# Reshaping an antibody interface against a NifU domain

The starting design is an antibody Fv modelled against a bacterial NIF system FeS cluster assembly NifU C-terminal domain-containing protein. Nothing here is measured: all structures and binding effects are computed.

Target sequence: MIEKIEKALKEIRPSLQADGGDVEFVSVENGIVKVRLTGACGGCPMSQMTLKQGIEKFVKKAVPEILSVEAV

Starting design: VH: EVQLVQSGAEVKKPGASVKVSCKASGYTFASHAIHWVRQAPGQGLEWMGRIFIGTGRTNYAQKFQGRVTMTRDTSISTAYMELSRLRSDDTAVYYCARDINPYWGQGTLVTVSS VL: QSVLTQPPSVSEAPRQRVTISCSGSSSYLEDLLVHWYQQLPGKAPKLLIYYDDIRNAGVSDRFSGSKSGTSASLAISGLQSEDEADYYCAASKPFFKGMVFGGGTKLTVL

The predicted pose of the binder on its target:
Amino acid sequence: MIEKIEKALKEIRPSLQADGGDVEFVSVENGIVKVRLTGACGGCPMSQMTLKQGIEKFVKKAVPEILSVEAV
Amino acid sequence: EVQLVQSGAEVKKPGASVKVSCKASGYTFASHAIHWVRQAPGQGLEWMGRIFIGTGRTNYAQKFQGRVTMTRDTSISTAYMELSRLRSDDTAVYYCARDINPYWGQGTLVTVSS
Amino acid sequence: QSVLTQPPSVSEAPRQRVTISCSGSSSYLEDLLVHWYQQLPGKAPKLLIYYDDIRNAGVSDRFSGSKSGTSASLAISGLQSEDEADYYCAASKPFFKGMVFGGGTKLTVL
């Protein structure tokens, strides 16, 4: 599970890095994936929500068994 | 309150260029992208490109590559779209919009006629 | 020709439900996120649904979005006369690198 999640996140990192941001895997517990959003996207609550939702859609497609993605 | 206020209508001749401005207020300008979308009279919406304000990075629709330039001036919270080598079929209302969010400018009519 | 196909128009009676389709060629939409916009006459577009099925803040729950394989749909229940508008689907790669609009659908409430 963790390996698949990290692989999915690795696929989207270039898109985030192009806009000056990034995403890091933190943990997974009870189907909840925790990530850290950094760079240009890390400080804006509105941007974090939209970005979290986009990451969640992508990761769920690759790893259907997760429940959600949350930013820490 | 988030607002995007665009420059006024313009009339241009074929071959000229137009530069439309979009002044943002009510949010952190550098943390968001500005998209440019146009709509010819009686037609649908057409995405032209976007600029991420914080880095200045742009992505243009292939149709406009080489004719469109999107820029910004963060000191006055203003984004710009310049379209060169205008043709009559560039007549449209040009909109700026923040990210994919509901915040759209009021539109700028650009008329290209000889 | 638009990459995304929408019916040019749809109509339905007040209080009924309507769906508006948005499809691409082959599996075009499979890896993209779909958004839906409402454009009232003379107004700028308004975001209704983003990321396939997430309703934008302040949008009535009468509006819903879905995507299945090669097509996406906007559903509007409890139709009201103020729902008469043009509706556009749009598709983008995750994290907003490029976007394309469908041709638009004119909704008439009869």

HC and LC mark the binder's heavy and light chains, each numbered sequentially rather than by an antibody convention.

Target Asp19 forms salt bridges with HC Arg50 and LC Lys97, and HC Phe52 rests against it. LC Phe95 sits among target Ile12, Leu16, Leu51, Gly54 and Ile55. LC Tyr50 and LC Tyr51 lie against the target helix around Gln53, while LC Asp53 and LC Asp31 pair with target Lys57 and Lys61, respectively.

Each round tests replacements on the incumbent, the best design so far.

## Round 1: LC D31K + L33F + K93D

LC Asp31 pairs with target Lys61, LC Leu33 rests on target Lys57, and LC Lys93 makes no lasting contact. What follows from reversing both charges and enlarging the leucine?

Prediction: The variant is a better predicted binder and becomes the incumbent. LC Phe33 keeps the packing on target Lys57, joined by LC Ile54. The salt bridge disappears, and LC Lys67 now sits near the like charge of target Lys61. Packing may outweigh these costs, but no replacement is isolated.

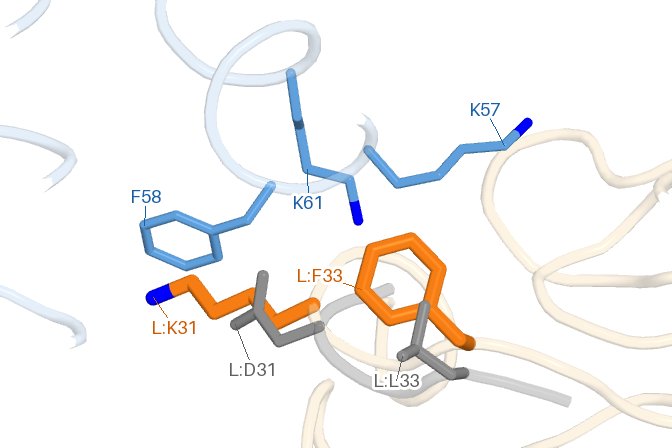
LC L33F and D31K near target Lys57, Phe58 and Lys61, with old side chains gray, new ones orange and target residues blue. These views use one predicted model apiece and draw its polar contacts as dashes; the text follows the consensus of the predictions, so the two can differ.

## Round 2: HC S31N + F52R + D99S

HC Phe52 lies against target Asp19 and Pro45. HC Ser31 grazes target Cys44, and HC Asp99 grazes target Pro45 and Met46. How does replacing all three fare?

Prediction: This is a far poorer predicted binder, with no reliable placement on the target. Losing the ring may cost more than an arginine near target Asp19 could repay, though the other replacements may contribute.

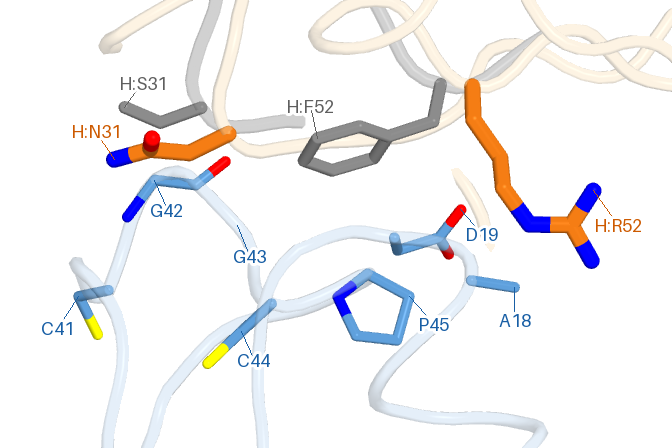
HC F52R and S31N, overlaid on the earlier pose, with target Ala18, Asp19 and Cys41 through Pro45.

## Round 3: LC F33N

LC Phe33, in CDR-L1, covers target Lys57. What happens with a small amide there?

Prediction: Asparagine makes a much poorer predicted binder, whose pose is uncertain. Leucine and phenylalanine both pack here, suggesting that the lysine's hydrocarbon stem favors a nonpolar neighbor.

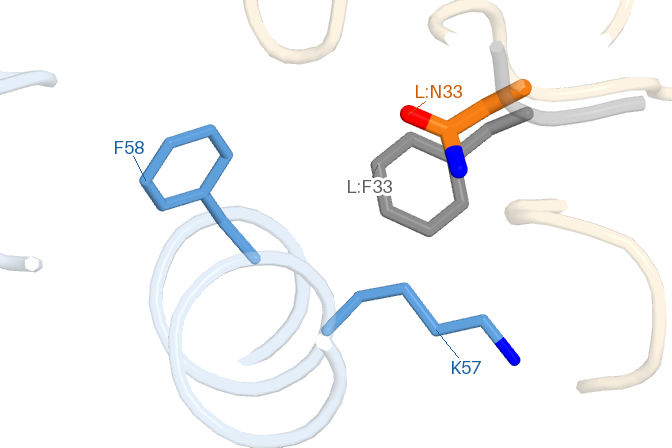
LC F33N beside target Lys57 and Phe58.

## Round 4: HC F52L + LC Y50A

HC Phe52 contacts target Asp19 and Pro45, while framework residue LC Tyr50 packs and hydrogen bonds with target Gln53. What do smaller side chains do?

Prediction: They yield a far poorer predicted binder without a dependable pose. Lost aromatic surface is a plausible cause, at either site or both.

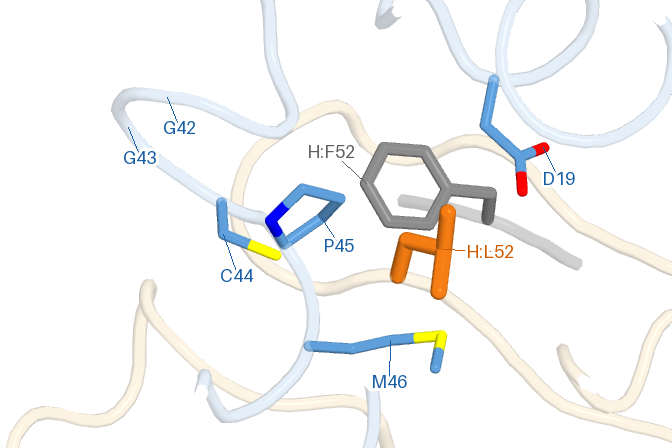
HC F52L with target Asp19 and Gly42 through Met46.

## Round 5: HC F52Y + LC Y51W

HC Phe52 meets target Asp19 and Pro45, and LC Tyr51 lies across target Gln53, Gly54 and Lys57. What if both grow but stay aromatic?

Prediction: Again the result is a far poorer predicted binder that cannot be placed reliably. At least one site may lack room for the added bulk.

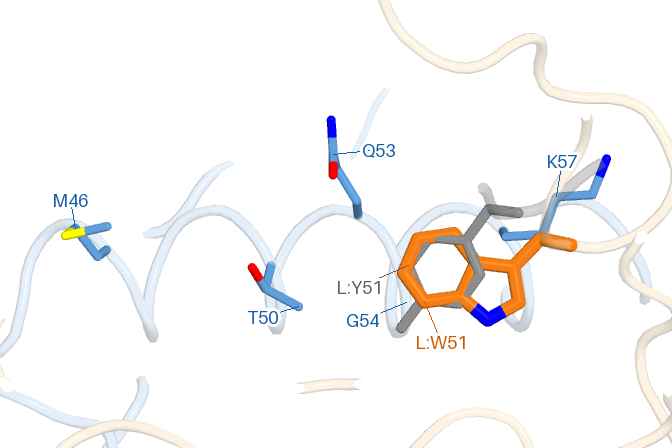
LC Y51W with target Met46, Thr50, Gln53, Gly54 and Lys57.

## Round 6: HC A33G + HC R57Y + LC K31D

HC Arg57 packs against target Ala18 and hydrogen bonds to its backbone. LC Lys31 only brushes target Lys61, and HC Ala33 has no stable contact. How does this combination compare?

Prediction: It is a poorer predicted binder, so the round 1 design stays. LC Asp31 regains its salt bridge, while HC Tyr57 keeps the packing but loses the hydrogen bond. That loss, or glycine's flexibility, may outweigh the restored charge pair.

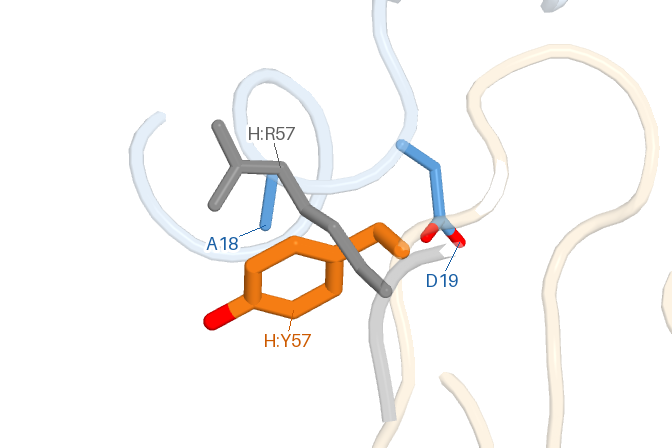
HC R57Y beside target Ala18 and Asp19.

## Round 7: HC T55R + LC P94V

HC Thr55 skims target Ala18 and Asp19, and LC Pro94, in CDR-L3, skims target Phe58. What do arginine and valine bring?

Prediction: Together they give a better predicted binder, the new incumbent. HC Arg55 packs against target Asp19, LC Val94 against target Gly54 and Phe58, and LC Phe95 gains target Ser15. Positive charge near the acid and nonpolar cover on the helix could each help.

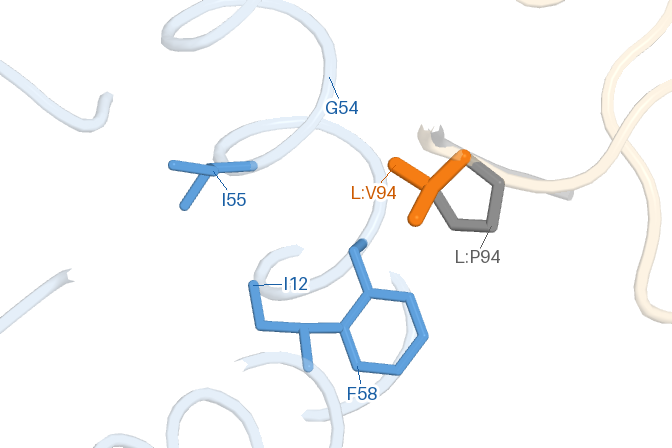
LC P94V with target Ile12, Gly54, Ile55 and Phe58.

## Round 8: LC N56A

LC Asn56, in CDR-L2, makes no sustained target contact. Does trimming it matter?

Prediction: The variant is a comparable predicted binder and is not kept. Alanine also stays off the target, probably explaining the indifference.

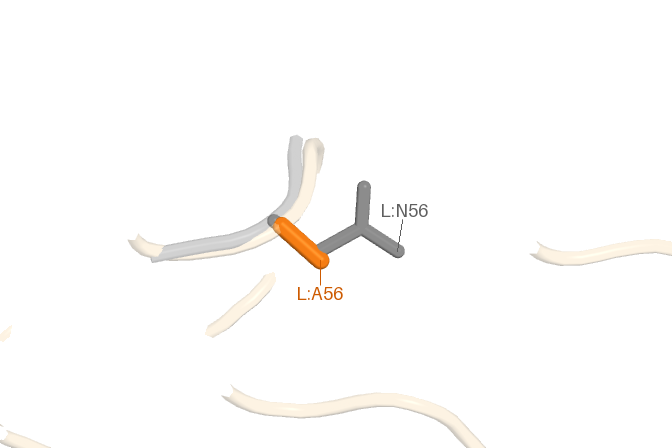
LC N56A, with no target residue close enough to draw.

## Round 9: HC P102D

HC Pro102, in CDR-H3, also lacks a stable target contact. What does aspartate do here?

Prediction: A better predicted binder emerges and takes over. HC Asp102 stays off the target, but HC His32 and HC Asp99 now engage target Ser47, and HC Ile100 meets target Thr50. LC Phe95 loses target Ile55. Replacing proline may let the loop settle closer, an indirect effect.

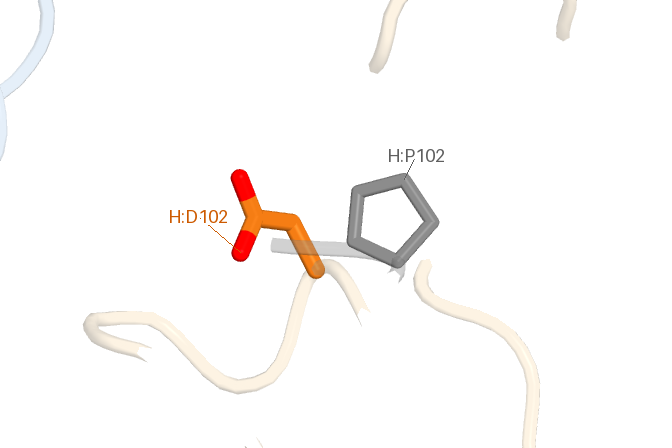
HC P102D, with no target residue within drawing range.

## Round 10: HC D99Q + LC Y51T

HC Asp99 touches target Met46 and hydrogen bonds to the backbone of target Ser47. LC Tyr51 covers target Gln53, Gly54 and Lys57. How do glutamine and threonine compare?

Prediction: The pair makes a much poorer predicted binder with no trustworthy pose. Threonine may be too short to cover the helix, and glutamine may disturb the CDR-H3 contacts.

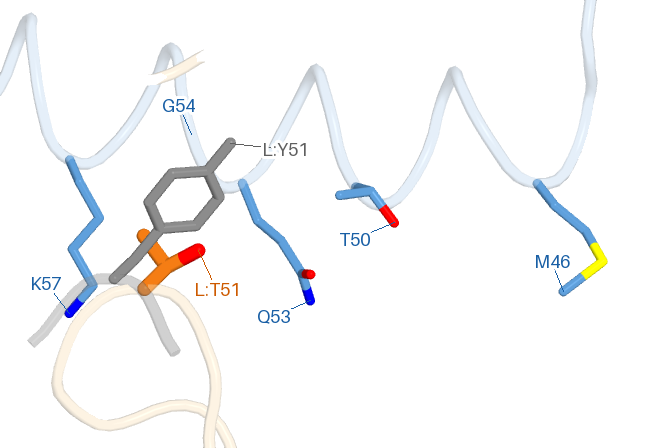
LC Y51T with target Met46, Thr50, Gln53, Gly54 and Lys57.

## Round 11: LC Y50N

LC Tyr50 offers target Gln53 both packing and a hydrogen bond. How does asparagine serve?

Prediction: It gives a poorer predicted binder, and tyrosine stays. LC Asn50 still hydrogen bonds to target Gln53 but no longer packs there, suggesting that the ring's surface matters.

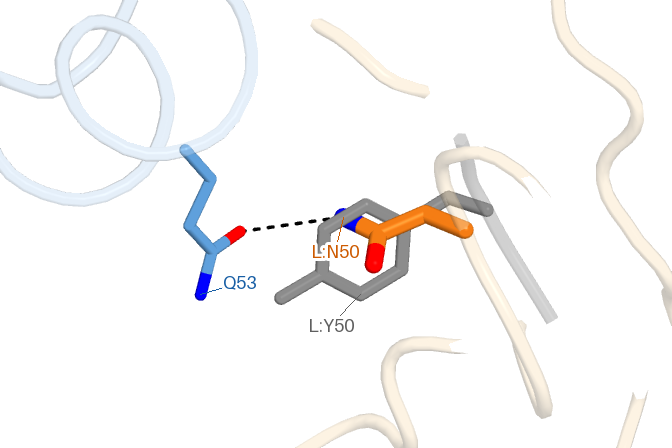
LC Y50N beside target Gln53.

## Round 12: HC S31R + R57H + T58I

HC Ser31 lightly touches target Gly42, Cys44 and Met46. HC Arg57 now only packs against target Ala18, and HC Thr58 has no lasting contact. What comes of changing them together?

Prediction: This better predicted binder becomes the incumbent. HC Arg31 hydrogen bonds to the backbone of target Cys41, while HC His57 keeps the packing and hydrogen bonds to target Asp19. Elsewhere, HC Ile100 gains target Met46, LC Phe95 regains target Ile55, and the LC Leu32 backbone hydrogen bonds to target Lys61. The added polar contacts plausibly help, though credit cannot be divided.

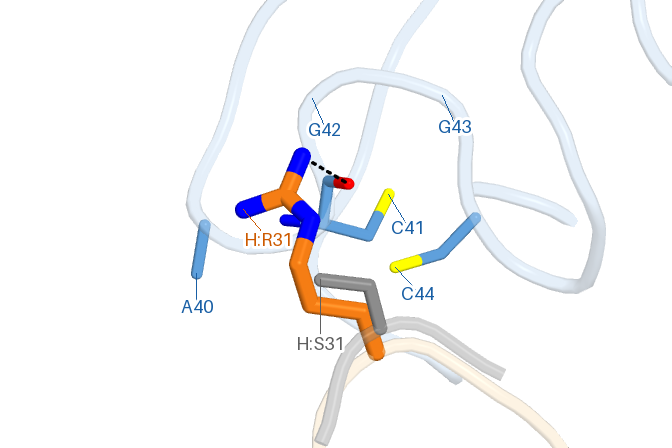
HC S31R beside target Ala40 through Cys44.

## Round 13: HC R50L + LC D93N

HC Arg50 forms a salt bridge with target Asp19, whereas LC Asp93 has no regular target partner. What if both become neutral?

Prediction: The outcome is a far poorer predicted binder. HC Leu50 and LC Asn93 make no stable contact, and packing is lost at target Cys44, Met46 and Phe58. The missing salt bridge is the likeliest cause, although it is not tested alone.

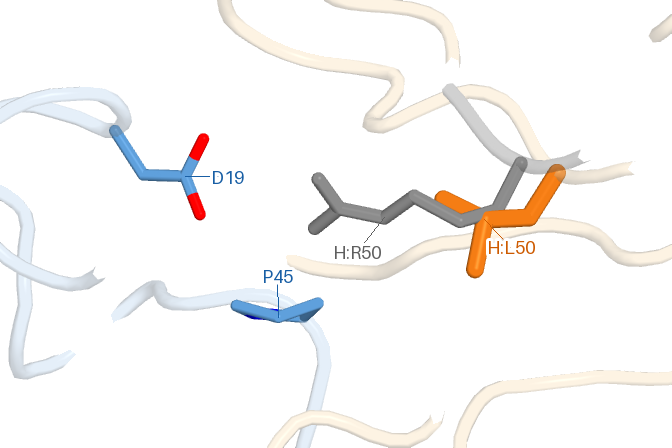
HC R50L with target Asp19 and Pro45.

## Round 14: LC L32F + I54N

The LC Leu32 backbone hydrogen bonds to target Lys61, and LC Ile54 rests on target Gln53 and Lys57. How do phenylalanine and asparagine fare?

Prediction: They produce a poorer predicted binder, and each only grazes its former partners. The lost hydrogen bond, the lost nonpolar packing or both may be responsible.

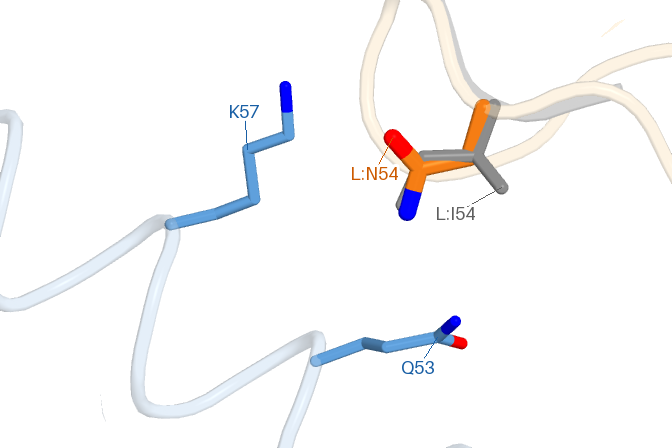
LC I54N beside target Gln53 and Lys57.

## Round 15: LC Y51D

LC Tyr51 spans target Gln53, Gly54 and Lys57. What happens with an acid beside that lysine?

Prediction: Aspartate makes a far poorer predicted binder with an unresolved pose. Alongside the tryptophan and threonine variants, which carry other replacements too, this suggests that tyrosine's shape suits the flat patch at target Gly54.

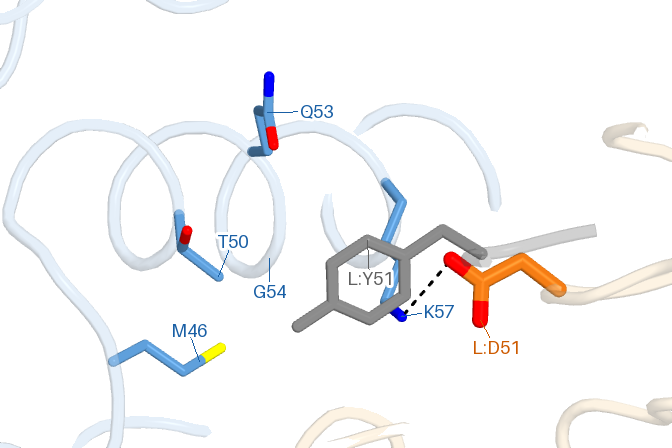
LC Y51D with target Met46, Thr50, Gln53, Gly54 and Lys57.

## What the predictions favor

The round 12 design is best overall, carrying the replacements of rounds 1, 7, 9 and 12. It is a far better predicted binder than the start, with a confidently modelled interface.

Final design: VH: EVQLVQSGAEVKKPGASVKVSCKASGYTFARHAIHWVRQAPGQGLEWMGRIFIGRGHINYAQKFQGRVTMTRDTSISTAYMELSRLRSDDTAVYYCARDINDYWGQGTLVTVSS VL: QSVLTQPPSVSEAPRQRVTISCSGSSSYLEKLFVHWYQQLPGKAPKLLIYYDDIRNAGVSDRFSGSKSGTSASLAISGLQSEDEADYYCAASDVFFKGMVFGGGTKLTVL

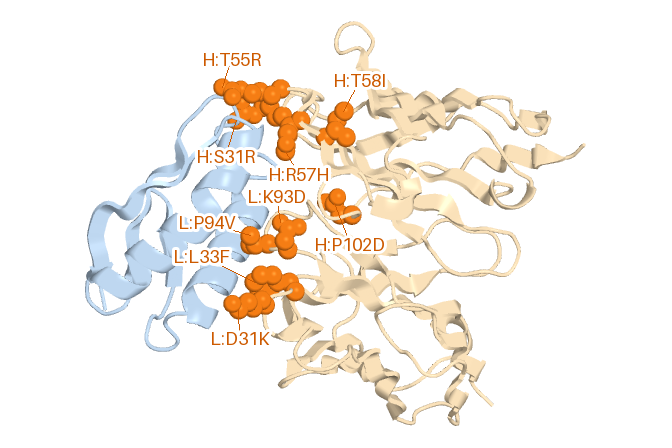
The final complex, with the target pale blue, the binder pale orange and side chains that differ from the start as orange spheres.

Around target Asp19, the predictions favor positive charges and hydrogen bond donors: HC Arg50, Arg55 and His57, and LC Lys97. Along the target helix from Gln53 to Lys61, they favor aromatic or nonpolar cover from LC Phe33, Tyr50, Tyr51, Ile54 and Val94. The target's Cys41 to Ser47 loop takes packing from HC His32, Phe52, Asp99 and Ile100, and a hydrogen bond from HC Arg31, apparently with indirect help from HC Asp102. LC Phe95 occupies a hydrophobic patch and LC Asp53 pairs with target Lys57, though neither is varied.

The predictions argue most clearly against small polar side chains at LC positions 33, 50 and 51. Replacing HC Arg50 or HC Phe52 also looks costly, on the evidence of combined replacements. Avoid trading a well-packed ring for a possible charge pair.